# Design review: a minibinder against a Bacillales SUKH-3 domain protein

The binder covers a surface of loops, strands and helical segments on a SUKH-3 domain containing protein from Bacillales. This surface carries many acidic side chains, interspersed with tyrosines and a few basic residues. The binder is a helical miniprotein of 94 residues.

Target sequence: MNNLSYDVKEILVQAGWNPNNKVDLSETVKFLEAMGYQVFDSVIAALRVFGGIEYKFKHPDGSLETFIFSPEEAVGDYYEKEDFEEFEARVKEPLVVVGEAYRGNLIMFISKSGKVYGKNGYSLFKFGDNIFEALDTLCLFRKPEEV

Starting binder sequence: MSPEEKKKERKKQEEVAKIIYEAYNIKGFTNPEKAEEIEKKHGVDTSLLYKKLHKAKKIAKKNFNMETLKKILKLIEEDKFEELEKFLDEIINQ

Backbone model:
Amino acid sequence: MNNLSYDVKEILVQAGWNPNNKVDLSETVKFLEAMGYQVFDSVIAALRVFGGIEYKFKHPDGSLETFIFSPEEAVGDYYEKEDFEEFEARVKEPLVVVGEAYRGNLIMFISKSGKVYGKNGYSLFKFGDNIFEALDTLCLFRKPEEV
Amino acid sequence: MSPEEKKKERKKQEEVAKIIYEAYNIKGFTNPEKAEEIEKKHGVDTSLLYKKLHKAKKIAKKNFNMETLKKILKLIEEDKFEELEKFLDEIINQ
């Protein structure tokens, strides 16, 4: 993965990730389709490479943060696709739930065009125009754009 | 309830629901160090608590149950997170 920053790559590798990661997504796609999603290529590309691992990294204050690309973990028995439709309206393209971050305080989405968003309550934040930019924002605690 | 009265009540509930998330976030659940302190002190999983909060709030709004929303808010404001989790579970499992 030549598009990963050095610091991000180190975080991923420490969690057990490697550049040749290819996650079997058959069950995850079934889960998303059962929720009512059409799972587009940008979601598949991200989940295949980064999915299923709980990534751990330190906040500048020394405490532990996490993220995981698992729609199943993000959603559990507590969310429905309907709950996220207001955010699709706000960004004006389809969004698919792909995971959670910051110890579950952020529910993460990837859009059809490959943009990455996270929600906390009613607030929606853009983390990047692609997964690599979003991983920098997420792992390096950069301020995302509120939308 | 007339359509106008339902619309007005929905607006009140949305206002309280936004205040609930604001109150939750002010407690520091989005700050990792503070979230860990809350988990240790109160015996709760802050990630799970947040998801339960979403679902319970949604049920209370659907049922026009302003009393339930206000109780959720009070429990958050008073740092009664174990009692909050039990109350959220009651709402979800009704």
């Amino acid at each position: 993965m030549n598009n990963l920053s050095y610091d991000v790559k180190e975080i991923l590798v420490q969690a057990g990730w490697n550049p040749n990661n290819k996650v079997d997504l058959s069950e995850t796609v079934k889960f998303l389709e059962a929720m009512g999603y059409q799972v587009f290529d940008s979601v598949i590309a991200a989940l295949r490479v980064f999915g299923g691992i709980e990534y751990k990294f330190k906040h500048p204050d020394g405490s532990l943060e996490t993220f995981i690309f698992s729609p199943e973990e993000a959603v559990g028995d507590y969310y429905e696709k309907e709950d996220f439709e207001e955010f699709e309206a706000r960004v004006k393209e389809p969004l698919v739930v792909v995971g959670e971050a910051y110890r579950g305080n952020l529910i993460m989405f990837i859009s059809k065009s490959g943009k990455v968003y996270g929600k906390n309550g009613y607030s929606l934040f853009k983390f990047g125009d692609n997964i690599f930019e979003a991983l920098d924002t997420l792992c390096l605690f950069r301020k995302p754009e509120e939308v | 309830m007339s359509p106008e009265e339902k619309k007005k009540e929905r607006k009140k509930q949305e206002e309280v629901a936004k205040i609930i998330y604001e109150a939750y976030n002010i407690k520091g659940f989005t700050n990792p160090e503070k979230a860990e302190e809350i988990e240790k002190k109160h015996g709760v999983d802050t990630s799970l608590l947040y998801k339960k909060l979403h679902k319970a709030k949604k049920i209370a709004k659907k049922n026009f149950n302003m009393e339930t929303l206000k109780k959720i808010l009070k429990l958050i404001e008073e740092d009664k997170f174990e009692e909050l989790e039990k109350f959220l579970d009651e709402i979800i499992n009704q």

Every structure and outcome here is a computed view of the interface, and none is a laboratory measurement.

In the starting design, binder helix 1 lies against target Tyr122, and helix 2 sits near target His59 and Asp61. Helix 3, rich in lysines, runs along target Tyr78 and the acidic residues around it. All swaps are in the binder, and each variant is made from, and compared with, the best design so far.

## Tyr21Arg/Glu39Ala

The variant is Tyr21Arg/Glu39Ala, and the predicted outcome is a large loss of affinity. Binder Tyr21, in helix 1, rests against target Gly121 and Tyr122, while Glu39, in helix 2, has no consistent partner in this design. The variant cannot be placed reliably on the target, so its contacts are unknown. Trading an aromatic ring for a flexible, charged chain is a plausible cause, but the two swaps are not separated. Neither is kept.

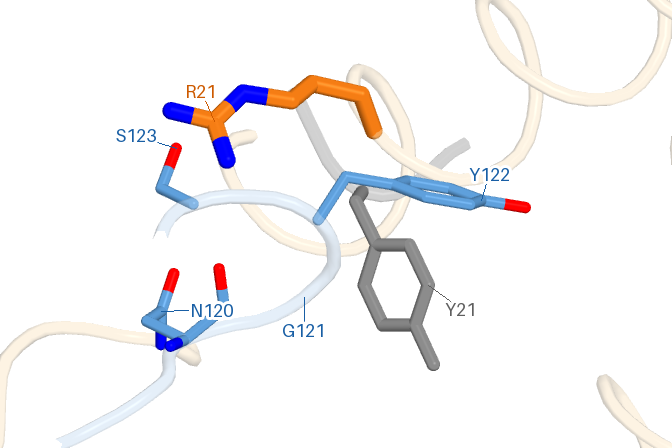
Tyr21Arg laid onto the earlier design's pose, with the old side chain in gray, the new one in orange, and target Asn120, Gly121, Tyr122 and Ser123 in blue. In every panel, a dashed line is a polar contact in that particular model; the text follows the consensus of the predictions, so the two can differ.

## Tyr24Phe

In silico, Tyr24Phe should lower affinity for the target. Binder Tyr24, in helix 1, only grazes target Asn105, and phenylalanine makes no lasting contact at all. Elsewhere, binder Ser47 settles against target Gly104. The swap removes just a hydroxyl, which suggests that a polar tip is useful here, although so faint a contact is a thin explanation. Tyr24 stays.

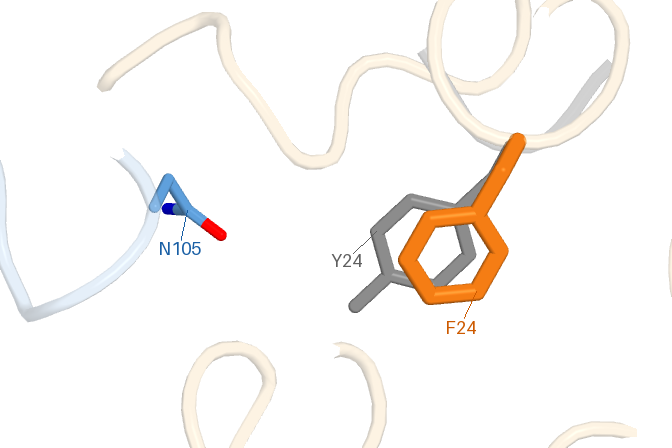
Tyr24Phe beside target Asn105.

## Lys52Gln

What is modeled here is Lys52Gln, and it appears to impair binding severely. Binder Lys52, in helix 3, lies against target Tyr78; with glutamine, no dependable bound arrangement emerges. Lysine offers a long aliphatic stem to the ring and a positive charge to an acidic neighborhood. Glutamine is shorter and neutral, so either difference could matter. The swap is dropped.

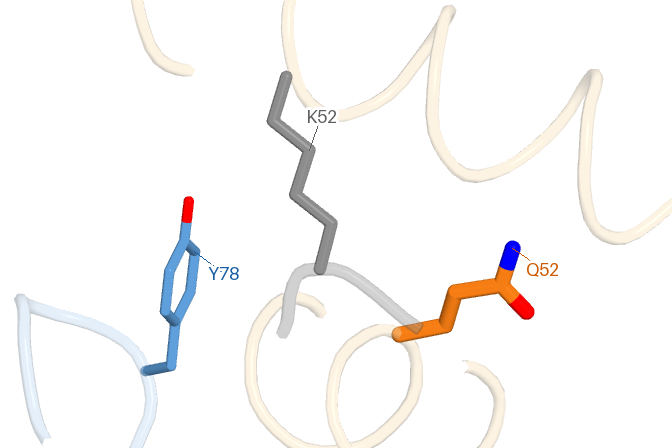
Lys52Gln beside target Tyr78.

## Glu14Arg/Lys52Tyr

For Glu14Arg/Lys52Tyr, the predicted outcome is a large loss of affinity. Before the swaps, binder Glu14 in helix 1 hydrogen bonds to target Tyr122, and binder Lys52 leans on target Tyr78. Afterward, the binder's position is too uncertain to read. Arginine cannot accept a hydrogen bond as a carboxylate does, and tyrosine removes the charge at position 52. Either could be responsible, and the starting design remains the best so far.

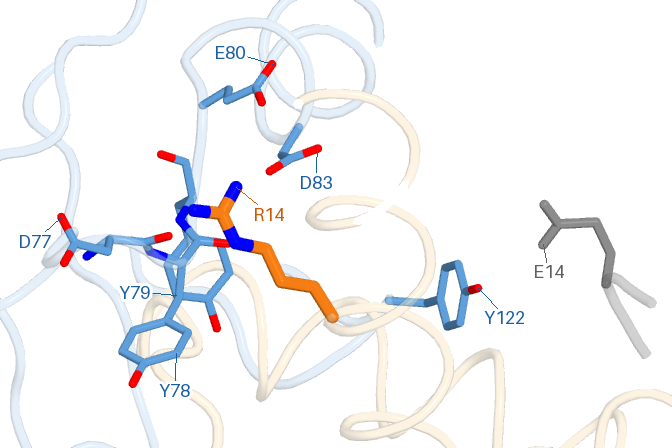
Glu14Arg overlaid on the earlier design's pose, with target residues including Tyr78, Asp83 and Tyr122.

## Lys18Leu

In silico, Lys18Leu should not appreciably alter affinity. Binder Lys18, in helix 1, packs against target Tyr122, and leucine does the same, so a hydrocarbon surface seems sufficient here. Other contacts shift: binder Ser47 meets target Gly104, binder Tyr21 leaves target Gly121, and the hydrogen bonds from binder Glu14 to target Tyr122 and from the binder Phe29 backbone to target Asn105 disappear. With no net benefit, the swap is not carried forward.

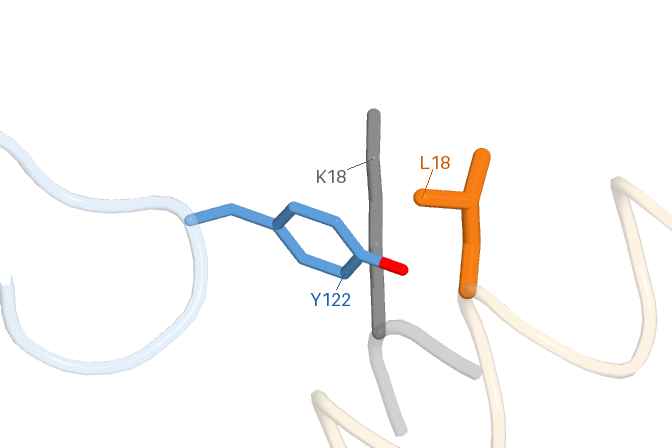
Lys18Leu next to target Tyr122.

## His54Trp

The modeled swap is His54Trp, and it appears to weaken binding greatly. Binder His54, in helix 3, fits against target Tyr79 and Asp83 and hydrogen bonds to the latter. The tryptophan variant yields no trustworthy complex. A reasonable inference is that the larger indole cannot occupy the same space while presenting its NH to the aspartate. His54 is retained.

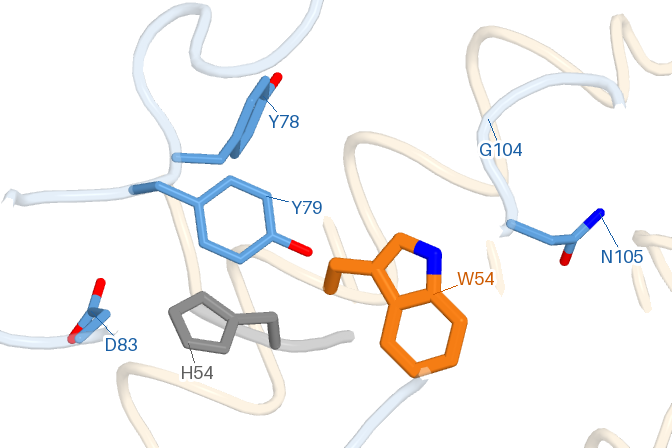
His54Trp placed on the earlier design's pose, among target Tyr78, Tyr79, Asp83, Gly104 and Asn105.

## Lys52Phe

The variant is Lys52Phe, with a large predicted loss of affinity. Phenylalanine could in principle stack on target Tyr78, where the binder's lysine rests, but the prediction finds no reliable docking. Since a polar and an aromatic replacement each fare badly alone, the positive charge or flexible reach of lysine probably matters more than simply covering the ring. The swap is set aside.

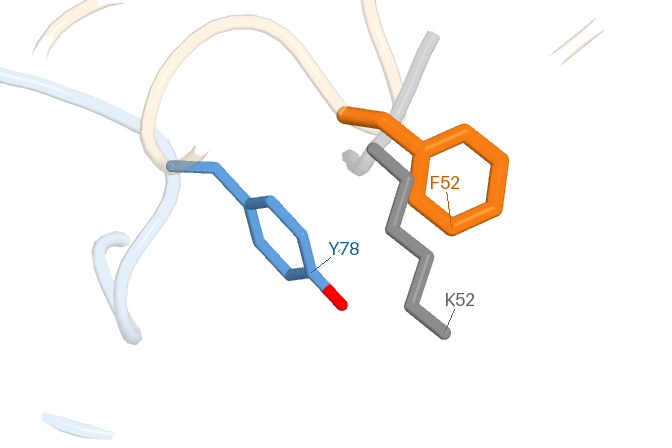
Lys52Phe next to target Tyr78.

## Tyr21Gln/Lys52Val

In silico, Tyr21Gln/Lys52Val should lower affinity sharply. The pair removes the binder ring that covers target Gly121 and Tyr122 along with the lysine on target Tyr78, and no credible pose remains to show new contacts. Valine is short, uncharged and a poor helix former. Given the other swaps at position 52, it could account for the result alone, so little can be concluded about Gln21. The starting design still stands.

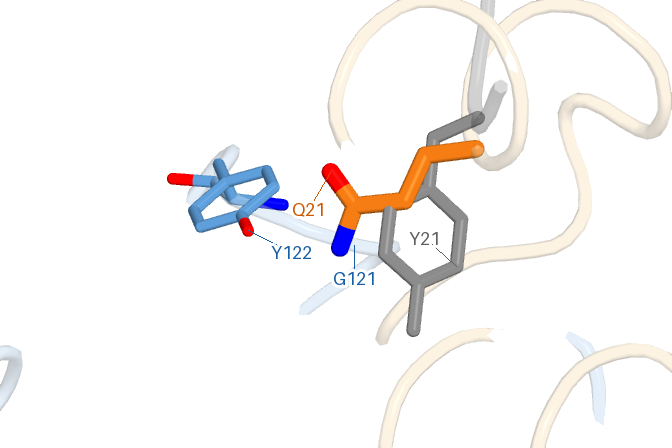
Tyr21Gln superimposed on the earlier design's pose, with target Gly121 and Tyr122.

## Glu33Lys/Lys57Met

What is modeled in this case is Glu33Lys/Lys57Met, and it appears to enhance binding greatly. Binder Glu33, in helix 2, holds a negative charge close to target Asp61. Lys33 instead packs against that aspartate and hydrogen bonds to its backbone. In helix 3, binder Lys57 just brushes target Tyr122, and Met57 has no persistent contact.

Replacing charge repulsion with a complementary contact is the likelier explanation, but neither swap is tested alone, and methionine may contribute indirectly. Both are carried forward in the new best design so far.

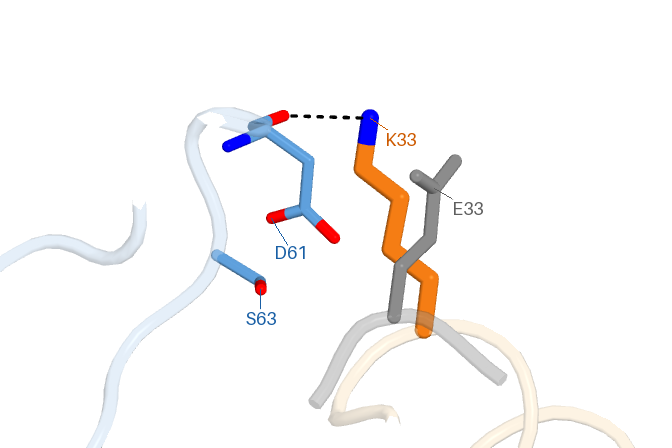
Glu33Lys with target Asp61 and Ser63.

## Thr46Ser

For Thr46Ser, the predicted outcome is a gain of affinity. This binder position in helix 3 makes only glancing contact with target Arg103, whether it holds threonine or serine, so the contacts do not explain the gain. Serine keeps the hydroxyl and sheds a methyl group, which might ease local packing. Ser46 joins the best design so far.

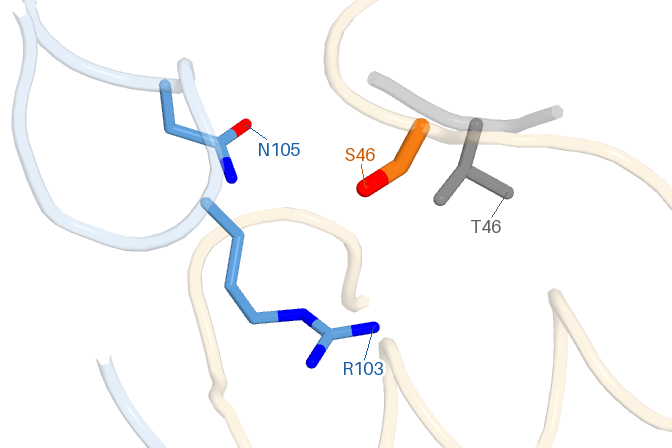
Thr46Ser near target Arg103 and Asn105.

## Ser46Ala/Leu48Thr

In silico, Ser46Ala/Leu48Thr should lower affinity. Binder Ala46 skims target Arg103 much as serine does. The visible change is further along helix 3, where binder Leu48 packs against target Tyr78 and the shorter, more polar threonine hardly reaches it. Reduced hydrophobic cover of the ring is a plausible cause, though the missing hydroxyl at position 46 may also count. Neither swap is kept.

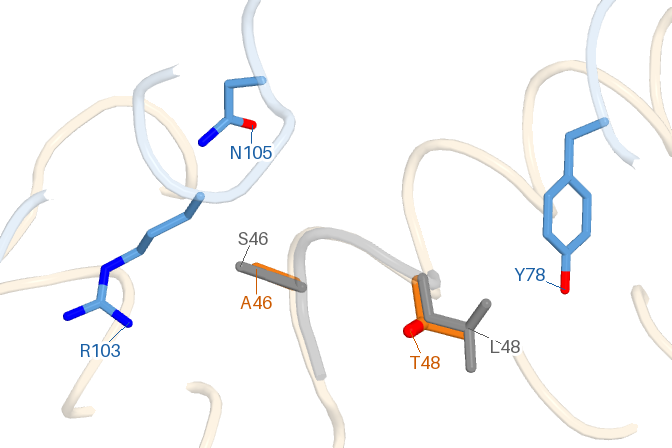
Ser46Ala/Leu48Thr with target Tyr78, Arg103 and Asn105.

## Phe29Thr

The modeled swap is Phe29Thr, and it appears to impair binding. Binder residue 29, in helix 1, keeps its backbone hydrogen bond to target Asn105. Further away, binder Ser47 gains a hydrogen bond to the backbone of target Arg103, and binder Lys51 loses one to the backbone of target Ala74. This exchange gives no clear reason for the result; the large ring may help support the binder's local shape. Phe29 stays.

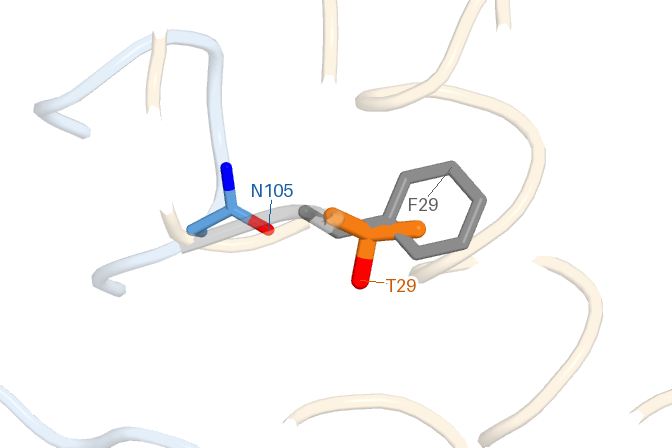
Phe29Thr beside target Asn105.

## Gly28Phe

The variant is Gly28Phe, and the prediction is a gain of affinity. Binder Gly28, in helix 1, has no stable contact with the target. Phe28 takes over the backbone hydrogen bond to target Asn105 from its neighbor Phe29, which now packs against target Tyr102, Asn105 and Leu106. Binder Lys51 loses its hydrogen bond to the backbone of target Ala74 here too, so that bond appears dispensable.

The benefit may be indirect: replacing a flexible glycine could settle this segment so that the adjacent ring meets the target. Phe28 is carried forward.

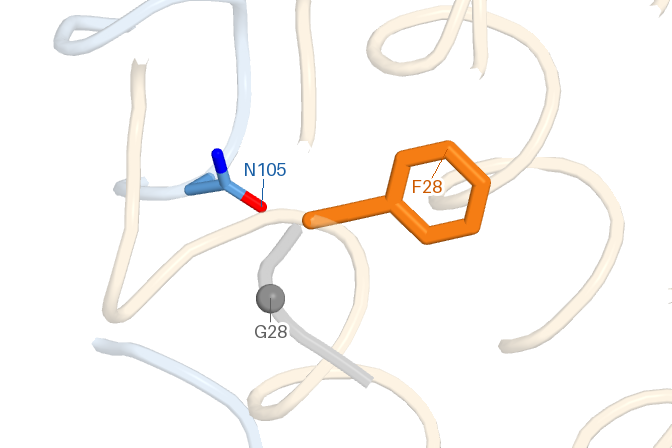
Gly28Phe beside target Asn105.

## Gln13Tyr/Tyr21Leu

In silico, Gln13Tyr/Tyr21Leu should leave affinity about where it is. Both positions are in binder helix 1, and residue 13 makes no regular contact before or after. Leu21 gives up target Gly121 but still packs against target Tyr122. Set beside the arginine and glutamine variants, this suggests that a hydrophobic side chain may suffice at position 21, although each of these variants includes a second swap. The pair is not adopted.

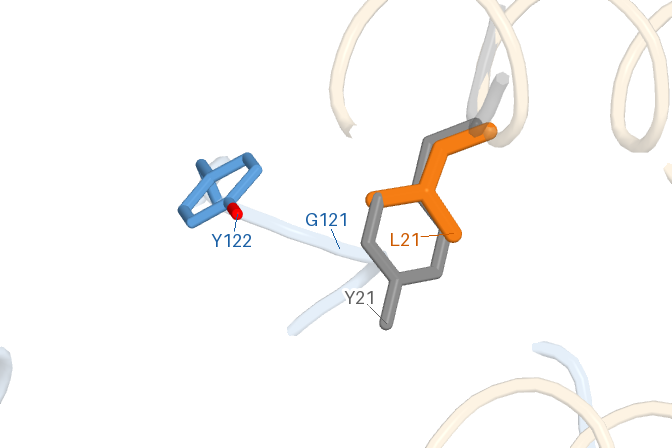
Tyr21Leu with target Gly121 and Tyr122.

## Phe29Tyr/Glu39Gln

What is modeled here is Phe29Tyr/Glu39Gln, and it appears to leave binding essentially unaffected. Binder Tyr29 touches the same target residues as phenylalanine: Tyr102, Asn105, Leu106 and Asn120. Binder Glu39 forms a salt bridge with target Arg103 in the best design so far, which fades to a marginal contact with glutamine. Meanwhile, binder Ser46 gains a hydrogen bond to that arginine's backbone. The salt bridge may be worth little, or the changes may offset each other. Neither swap is retained.

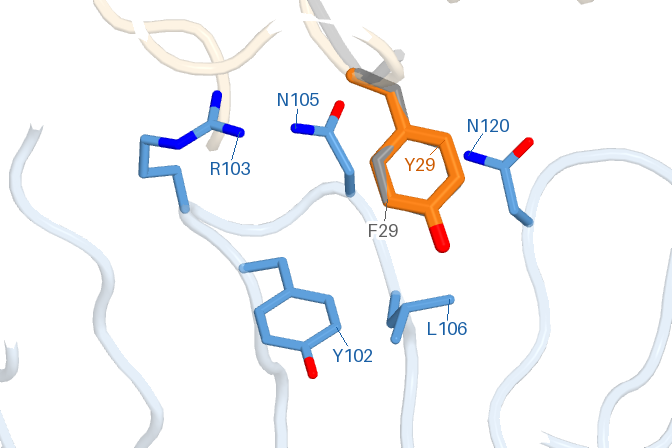
Phe29Tyr among target Tyr102, Arg103, Asn105, Leu106 and Asn120.

## Ser47Arg

For Ser47Arg, the predicted outcome is a large loss of affinity. Binder Ser47, in helix 3, hydrogen bonds to target Glu100 and shares a main-chain hydrogen bond with target Arg103. Arginine replaces these with salt bridges to target Glu73 and Glu100 and packing against Glu100 and Arg103.

Contacts also change along helix 1. Binder Ala17 and Lys18 leave target Tyr122, and binder Tyr21 leaves target Gly121, with binder Ile20 and Tyr24 taking up those respective partners. The binder Phe29 backbone regains its bond to target Asn105. The bulky arginine seems to push the binder out of register, at a cost that the new salt bridges do not repay. Ser47 stays.

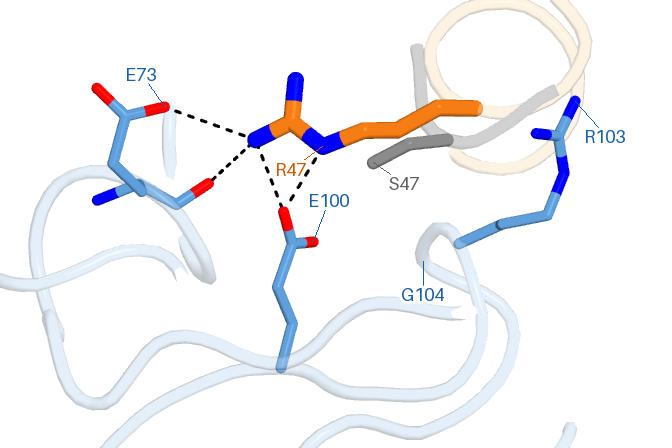
Ser47Arg with target Glu73, Glu100, Arg103 and Gly104.

## Gly28Phe/Glu33Lys/Thr46Ser/Lys57Met

The best design overall combines these four swaps. It is predicted to bind far better than the starting design, and its interface is modeled with confidence.

Final binder sequence: MSPEEKKKERKKQEEVAKIIYEAYNIKFFTNPKKAEEIEKKHGVDSSLLYKKLHKAMKIAKKNFNMETLKKILKLIEEDKFEELEKFLDEIINQ

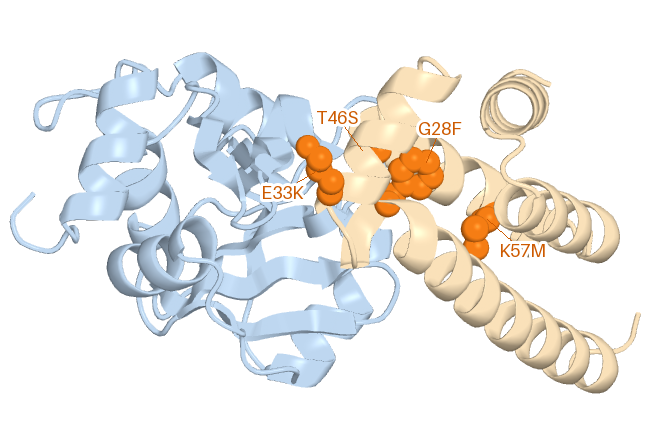
The whole final complex, with the target in pale blue, the binder in pale orange, and the side chains that differ from the start as orange spheres.

## What this target wants from a binder

Around target Tyr78, the predictions favor a positively charged helix with long aliphatic side chains. Binder Leu48, Lys51, Lys52 and Lys55 surround that ring, while Lys51 pairs with target Glu100 and Lys58 with target Glu80 and Asp83. The firmest evidence is for keeping binder Lys52, a compact His54 beside target Asp83, and a small, polar Ser47 beside target Glu100.

At target Tyr122, the predictions favor hydrocarbon packing from binder positions 18 and 21, where leucine appears tolerated. Near target Tyr102, Asn105 and Leu106, they favor phenylalanine over glycine at binder position 28 and an aromatic ring at 29. Serine is preferred to threonine at binder position 46, for reasons the contacts leave open. Lysine at binder position 33 appears to suit target Asp61, though its benefit is seen only together with Met57.

The predictions argue against replacing binder Lys52, adding bulk at positions 47 or 54, shrinking residue 29 or removing the Tyr24 hydroxyl, and probably against placing an acid next to target Asp61. On this acidic surface, added positive charge seems to be favored only where the side chain fits without displacing the rest of the interface.